# Side chains at the interface of a nanobody and ribosomal protein L25

The target is 50S ribosomal protein L25 from Buchnera aphidicola: METILNVNIRNLIGTNNINKLKNQNKCPAILYSIENKSVPIELDEKEIFKLKFMKNIYLKKIFIILNKKKYLVKIKEIQRHVFKNNILHIDFLFIKQIY

The starting binder is a nanobody (VHH) of 118 residues: EVQLVESGGGLVQPGGSLTLSCAASGFTFYNAIMAWYRQAPGKKRELVAAIFFLGFKTYMDSVKGRFTISRDNAKNSVYLQMNSLRAEDTAVYYCARLAPRSYRPDSWGQGTLVTVSS

This is the structural model for those sequences.
């Protein structure tokens, strides 16, 4: 079963953007390239839930849907809470655009 | 030395249009995150629009559908097309480069004044 995550661009307007995401049960993330290019994104709780059941998450390539386009990505880093195992931040490495 | 030079500001009537331009130099432009901010008198400087990797864009709510940010990598330039201008859009507009992970401005232009007045 291929893993597809639906993500949204993160709104940078206003103060305390990270606090707003916590209040909305959303996880901040970035989609970046090797050339240090990046776009800020966010994931809903249901998308985070898809990741909790993946084995070998750092070895797999997965898909994200952002703004109706599909990208092949790899998870490079997940920041987790020490005790609760909940995901605090995700770094996605851009590989290529599918469509 | 990083330089950002804005142009295109002026006096315009409500409902009018302006195109702001920002010429960039002193850094690798094609992979930079570029943004427009504005500051009205007595107000804090606020993010108006930003353009990211892969052409993704974000806008403040009050300008969505009226303003369009774009970039031309061949000319090292970023633009803000402003349509349906309102008196509340009166401000000094600043071009900025955003740091790649924090998304905070690390370089500013000198600003260009936009006045929307009947």
């Amino acid at each position: 079963m291929e893993t597809i995550l639906n993500v949204n661009i993160r709104n940078l307007i206003g103060t305390n953007n990270i606090n707003k995401l916590k209040n909305q049960n959303k996880c901040p993330a970035i989609l970046y390239s090797i050339e240090n290019k990046s776009v800020p994104i966010e994931l809903d709780e249901k998308e985070i839930f898809k990741l909790k059941f993946m084995k070998n998450i750092y070895l797999k390539k997965i898909f994200i849907i952002l703004n109706k386009k599909k990208y092949l990505v790899k998870i490079k880093e997940i920041q987790r809470h020490v005790f609760k195992n909940n995901i605090l931040h995700i770094d996605f490495l851009f590989i290529k655009q599918i469509y | 030395e990083v330089q950002l030079v804005e142009s295109g500001g002026g006096l315009v009537q409500p409902g009018g249009s302006l195109t702001l331009s920002c010429a960039a130099s002193g850094f690798t432009f094609y992979n930079a995150i570029m943004a427009w901010y504005r500051q009205a008198p007595g107000k804090k400087r606020e993010l108006v629009a930003a353009i990211f990797f892969l052409g993704f864009k974000t806008y403040m709510d009050s300008v969505k559908g009226r303003f369009t940010i774009s970039r031309d990598n061949a000319k090292n330039s970023v633009y803000l097309q402003m349509n349906s201008l309102r008196a509340e859009d009166t401000a000094v507009y600043y071009c900025a480069r955003l740091a790649p992970r924090s998304y905070r401005p690390d370089s500013w232009g000198q600003g260009t004044l936009v006045t929307v007045s009947s």

The site lies mostly on the target's β-strands. One strand, N36 to P40, offers both side chains and backbone to a partner. Around it are nonpolar and aromatic residues, including I9, I30, Y32, L66, Y71 and F94, along with the acidic D91 and a loop running from R10 to I13.

All structures and outcomes here are computed rather than measured, and each change in binding reflects how a structure prediction model rates that variant's interface. Residues are numbered sequentially along each chain, not by an antibody scheme. Each variant is compared with the parent sequence, meaning the best design up to that point.

## The CDR2 and CDR3 loops

The first substitution is F56->H in the binder's CDR2. The model cannot place the starting nanobody reliably, so F56 has no contacts I can assign. If this substitution is made, predicted binding is poorer. The variant's placement is just as uncertain, so the structure offers no explanation.

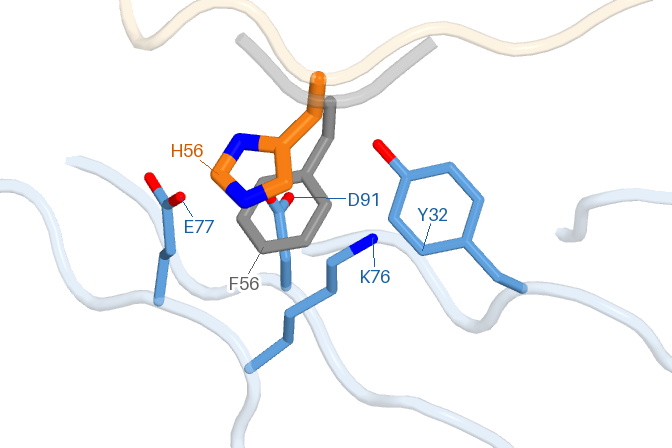
Binder F56->H near target Y32, K76, E77 and D91, with the old binder laid onto the new pose, the old side chain gray, the new one orange and target residues blue. Throughout, dashed lines are the polar contacts of just the one model drawn; only those that persist from model to model count as bonds in the text.

Y103->Q replaces a CDR3 aromatic, whose partners are likewise unknown, with a flexible amide. The way I see it, this is a loss for predicted binding. No dependable pose emerges, and I can only suspect that the ring is useful.

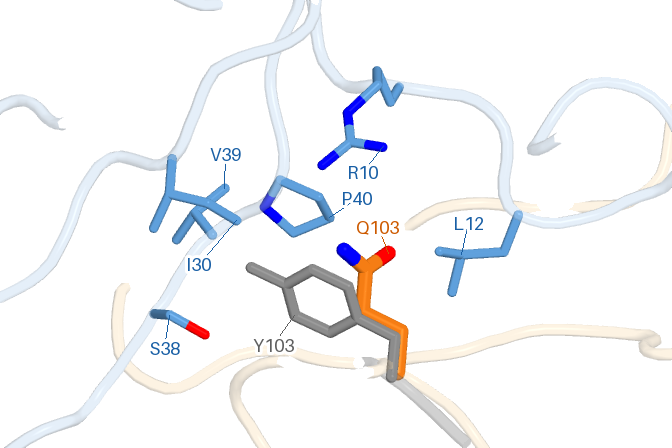
Binder Y103->Q with target R10, L12, I30, S38, V39 and P40.

Back in CDR2, F52->N puts a small polar residue in place of another ring with no assignable contacts. The model suggests that this loosens binding relative to the parent sequence. The docking is still unresolved, so lost nonpolar surface is only a guess at the cause.

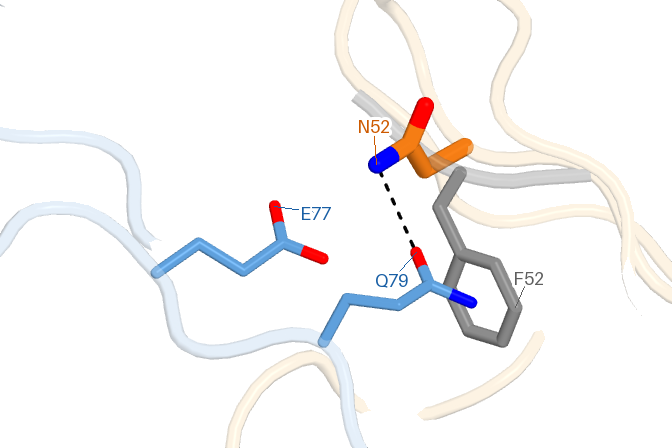
Binder F52->N near target E77 and Q79, with the old binder laid onto the new pose.

R101->N shortens a CDR3 side chain and removes its positive charge, again with no trustworthy view of what it touches. I'd call this a loser for predicted binding. The variant has no settled pose to interpret, and the starting design remains the parent sequence.

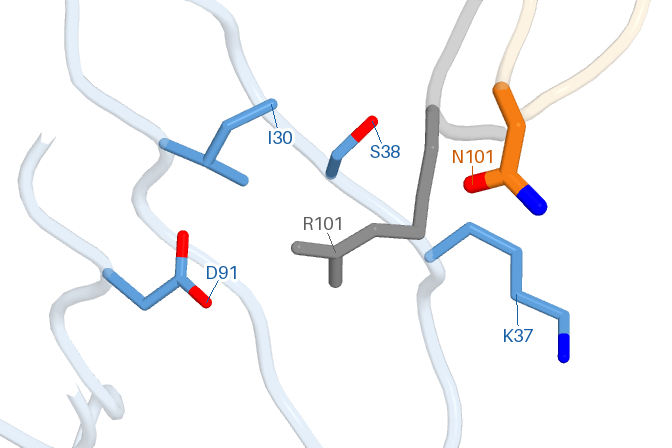
Binder R101->N with target I30, K37, S38 and D91.

F56->I returns to the unplaced phenylalanine at binder position 56, this time with a branched aliphatic residue. With this substitution, binding is expected to be better. The nanobody now takes a defined position, with I56 resting against target V39 and L66. Those partners are aliphatic too, and I infer that they accommodate isoleucine more readily than a phenylalanine or histidine ring. I56 is carried forward.

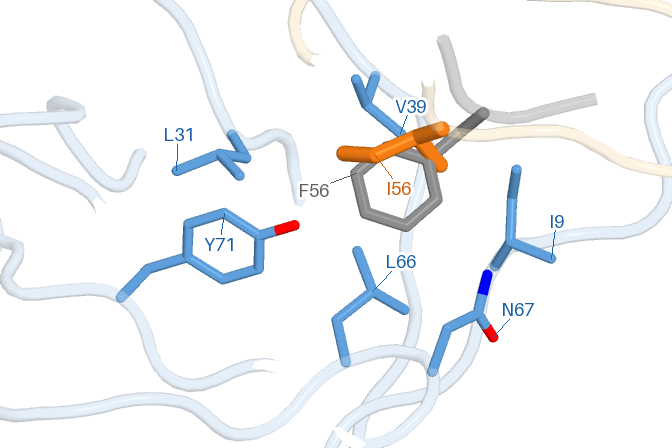
Binder F56->I with target I9, L31, V39, L66, N67 and Y71.

Y103->F removes a single hydroxyl from CDR3. In the parent sequence, the tyrosine lies against target L12, S38 and P40 and hydrogen-bonds to S38. I read this as a large gain for predicted binding. F103 gives up the hydrogen bond but keeps those neighbors and adds target I30 and V39.

Elsewhere, binder R101 trades its hydrogen bond to target N36 for contact with I30 and a salt bridge to D91, while binder T58 loses contact with target I9. A hydroxyl is costly to bury, so the plain ring probably settles better into this largely nonpolar patch. F103 joins the parent sequence.

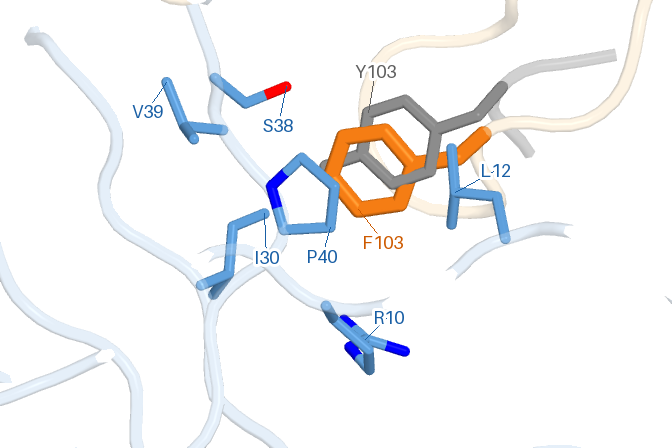
Binder Y103->F with target R10, L12, I30, S38, V39 and P40.

## CDR1 and target K37

Y30->E puts an acid in place of a CDR1 tyrosine that leans on target K37. The modeled complex suggests tighter binding, although E30 only grazes that lysine. A negative charge near K37 may be favorable, but no salt bridge appears, and the contacts alone do not explain the gain. E30 is kept.

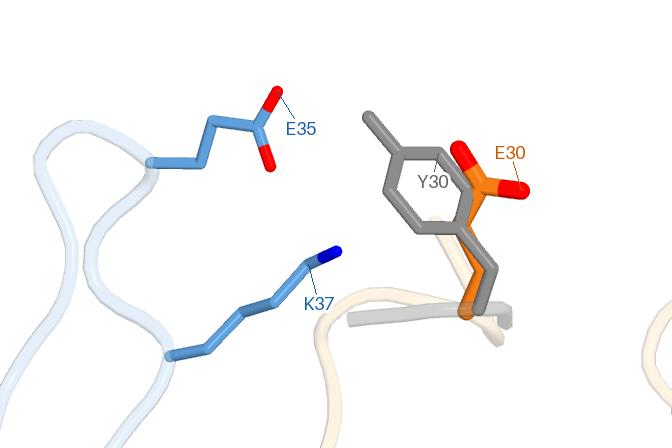
Binder Y30->E with target E35 and K37.

Next door, N31->Y enlarges a binder residue that also touches target K37. I'd call this neutral for predicted binding. The tyrosine reaches target E35 as well as K37, but contact with flexible, charged side chains may be worth little. The parent sequence keeps N31.

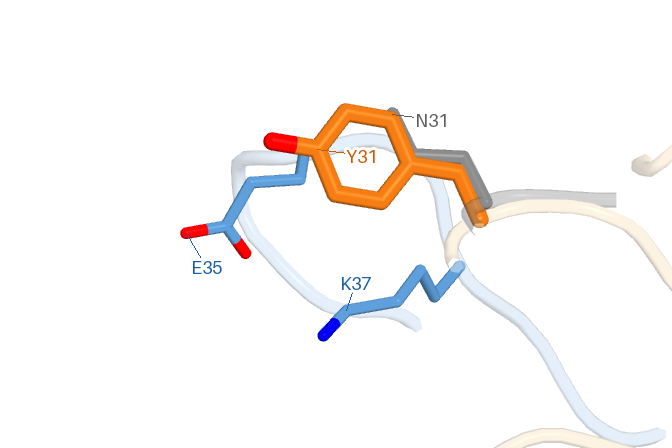
Binder N31->Y with target E35 and K37.

## Around the target's N36 to P40 strand

A99->H adds bulk at a CDR3 position that has no consistent contact with the target. If it is made, predicted binding is comparable. The histidine finds no steady partner either. Binder F53 gains a backbone hydrogen bond with target S38, and binder M60 meets target I13, but these bring no net benefit and A99 stays.

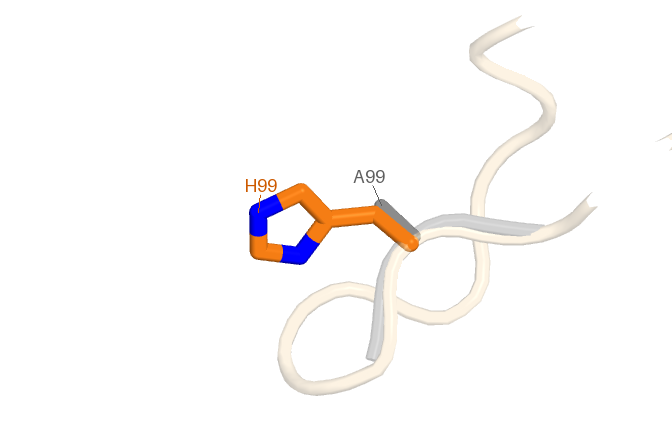
Binder A99->H, with no target residue close enough to draw.

F53->L alters a CDR2 residue whose contacts span target Y32, S33, K37, S38, V39 and F94. To my eye, the prediction is a large loss for binding. The model can no longer dock the nanobody with confidence. Leucine is still hydrophobic, which suggests that this position needs the size or flat face of the ring.

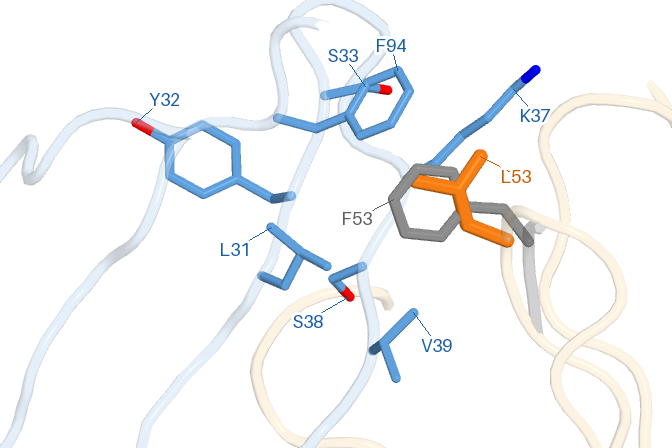
Binder F53->L with target L31, Y32, S33, K37, S38, V39 and F94.

F103->Y restores the hydroxyl to the CDR3 ring that sits among target L12, I30, S38, V39 and P40. The modeled complex points to looser binding than with the parent sequence. The hydrogen bond to S38 returns, and the contacts with I30 and V39 disappear. This agrees with the forward substitution: the fuller packing seems to be worth more than the hydrogen bond. F103 stays.

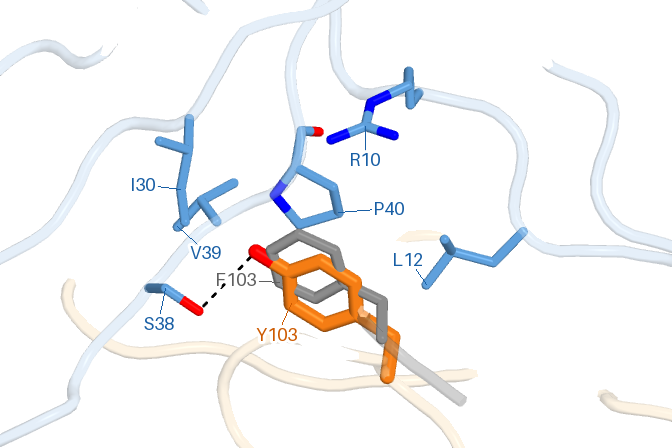
Binder F103->Y with target R10, L12, I30, S38, V39 and P40.

P100->N replaces a CDR3 proline whose backbone hydrogen-bonds to target S38. I'd call the predicted effect neutral. Asparagine preserves that bond and adds one to the backbone of target N36. The new bond may only repay the cost of shedding water and freeing up the loop, and the proline is retained.

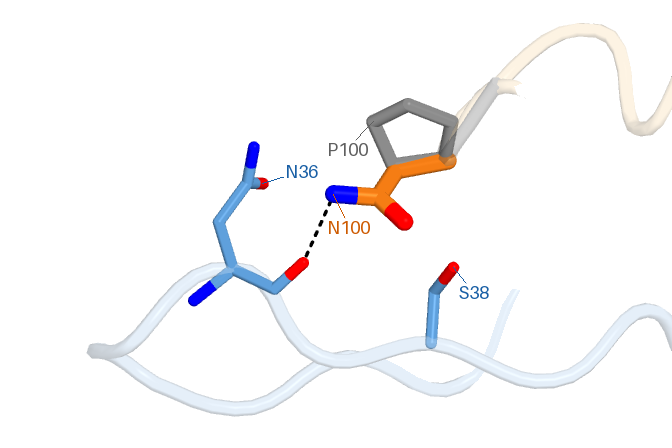
Binder P100->N with target N36 and S38.

F53->Q puts a polar side chain where the binder's ring bridges target Y32, S33, F94 and the stretch from K37 to V39. With glutamine there, binding is expected to be far poorer. As with leucine, no reliable pose remains. A flexible amide presumably cannot replace the broad nonpolar surface that lies across these strands.

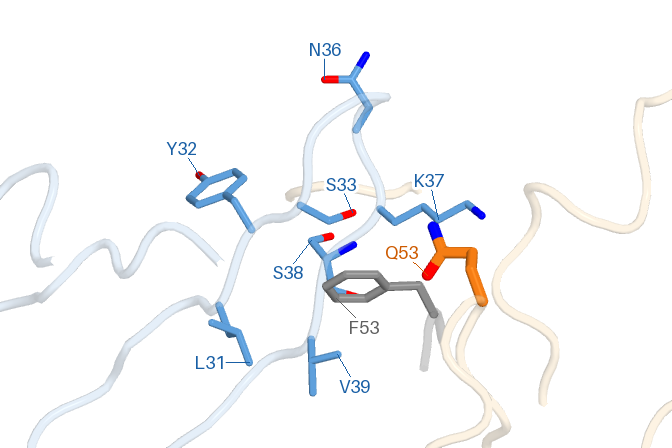
Binder F53->Q with target L31, Y32, S33, N36, K37, S38 and V39.

## CDR2 and the target's nonpolar surface

G55->D adds an acidic side chain to a binder glycine that makes no lasting contact with the target. The way I see it, this is a non-event for predicted binding. The aspartate also stays clear of the target, which is probably why it is tolerated. The parent sequence keeps G55.

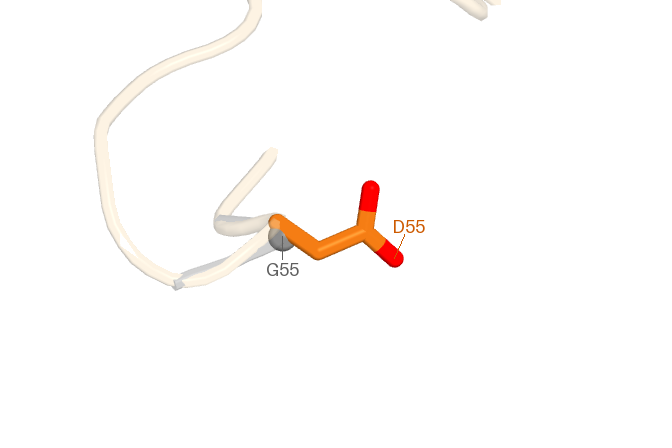
Binder G55->D, with no target residue near enough to be shown.

L54->K introduces a charge one position earlier, where the binder's leucine nestles against target Y71 and F94. The model suggests that this loosens binding greatly, and the nanobody's placement becomes uncertain. The likely cost is losing a compact nonpolar contact while bringing a charged group onto the aromatic patch.

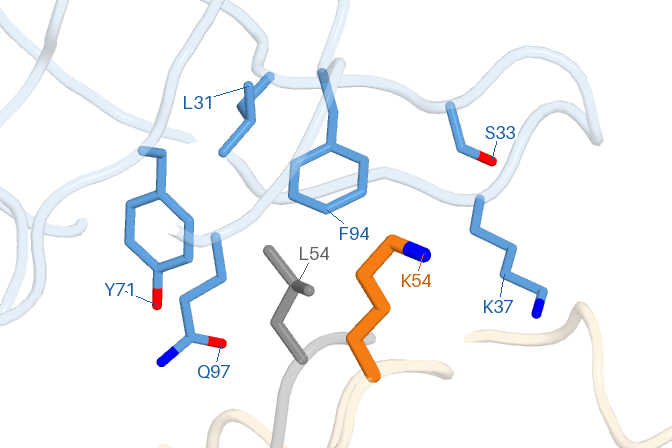
Binder L54->K, with the variant laid onto the earlier design's pose, near target L31, S33, K37, Y71, F94 and Q97.

F53->V puts a short, branched side chain in place of the binder ring that touches target Y32, S33, K37, S38, V39 and F94. I'd call this a loser for predicted binding, by a wide margin. Valine touches only K37, and a new hydrogen bond from binder R101 to target Y32 does not make up for it. Taken with leucine and glutamine, this suggests that the position depends on the ring's reach and shape. F53 stays.

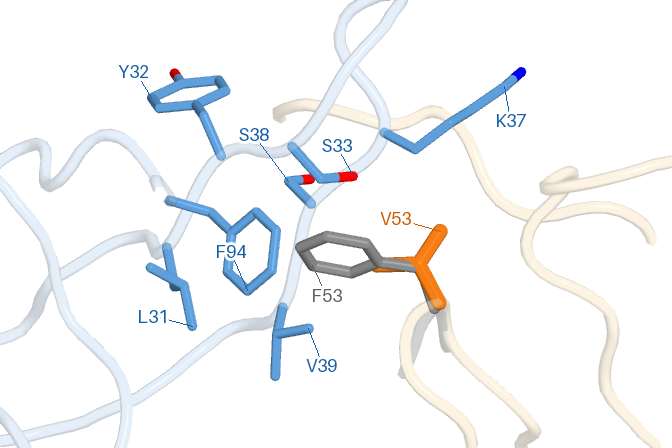
Binder F53->V with target L31, Y32, S33, K37, S38, V39 and F94.

F52->Y adds a hydroxyl to the binder ring lying against target L12, V39 and P40. If it is made, predicted binding is better. Y52 keeps V39 and P40, loses L12 and shows no hydrogen bond of its own to the target. Meanwhile, binder F53 forms a backbone-to-backbone hydrogen bond with target S38, and binder R101 comes against target Y32.

The benefit may come from a small reseating of the loops. I hold that loosely, because the same backbone bond appears with A99->H without any gain. Y52 is carried forward.

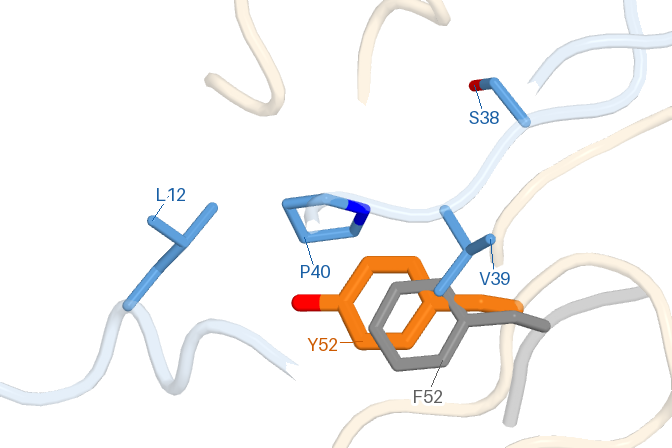
Binder F52->Y with target L12, S38, V39 and P40.

I56->M puts a longer, more flexible side chain where the binder's isoleucine meets target I9, V39 and L66. As I read the prediction, binding is essentially unchanged. Methionine keeps those partners and reaches target N67, while binder T58 picks up target I9 and N11. Either nonpolar chain seems to satisfy this patch, and I56 is retained.

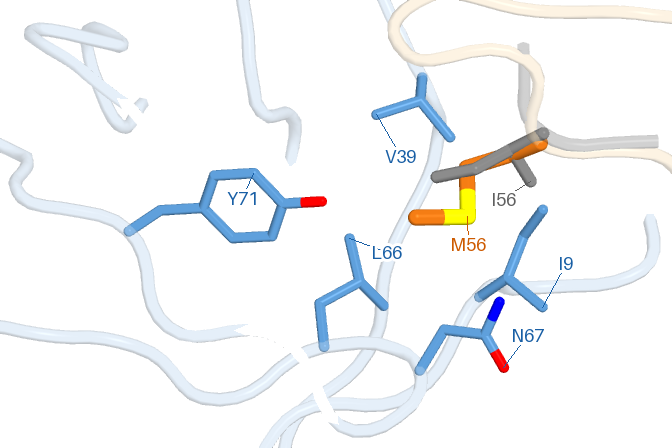
Binder I56->M with target I9, V39, L66, N67 and Y71.

## The whole interface

The best design in the series carries Y30->E + F52->Y + F56->I + Y103->F. It is predicted to bind far better than the start, and its interface is modeled with confidence.

Its sequence is: EVQLVESGGGLVQPGGSLTLSCAASGFTFENAIMAWYRQAPGKKRELVAAIYFLGIKTYMDSVKGRFTISRDNAKNSVYLQMNSLRAEDTAVYYCARLAPRSFRPDSWGQGTLVTVSS

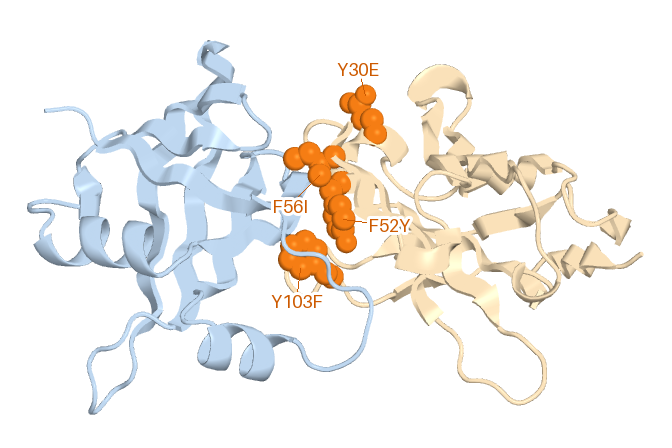
The whole final complex, with the target pale blue, the binder pale orange and the side chains that differ from the start shown as orange spheres.

The predictions favor a binder that lays nonpolar side chains from CDR2 and CDR3 around target S38, V39 and P40. Binder F53 is central, spreading from that strand to target L31, Y32, S33 and F94. Beside it, the model favors leucine at binder position 54, against target Y71 and F94, and isoleucine or methionine at 56, against target I9, V39 and L66. Binder positions 52 and 103 both do better with rings than with amides, but the hydroxyl has to be judged site by site: tyrosine is preferred at 52 and phenylalanine at 103.

Polar contacts accompany this core. The backbones of binder F53 and P100 bond to target S38, and that of binder Y59 bonds to target N11. Binder R101 pairs with target D91, and glutamate is favored over tyrosine at binder position 30, near target K37. The framework residues L47 and M60 also touch target I13, though no variant tests them.

The substitutions tried at binder positions 31, 55, 99 and 100 make little predicted difference, even when they add contacts. The predictions argue against giving up the ring at 52, 53 or 103, putting lysine at 54, placing phenylalanine or histidine at 56, shortening R101 to asparagine, and trading nonpolar packing at 103 for a hydrogen bond.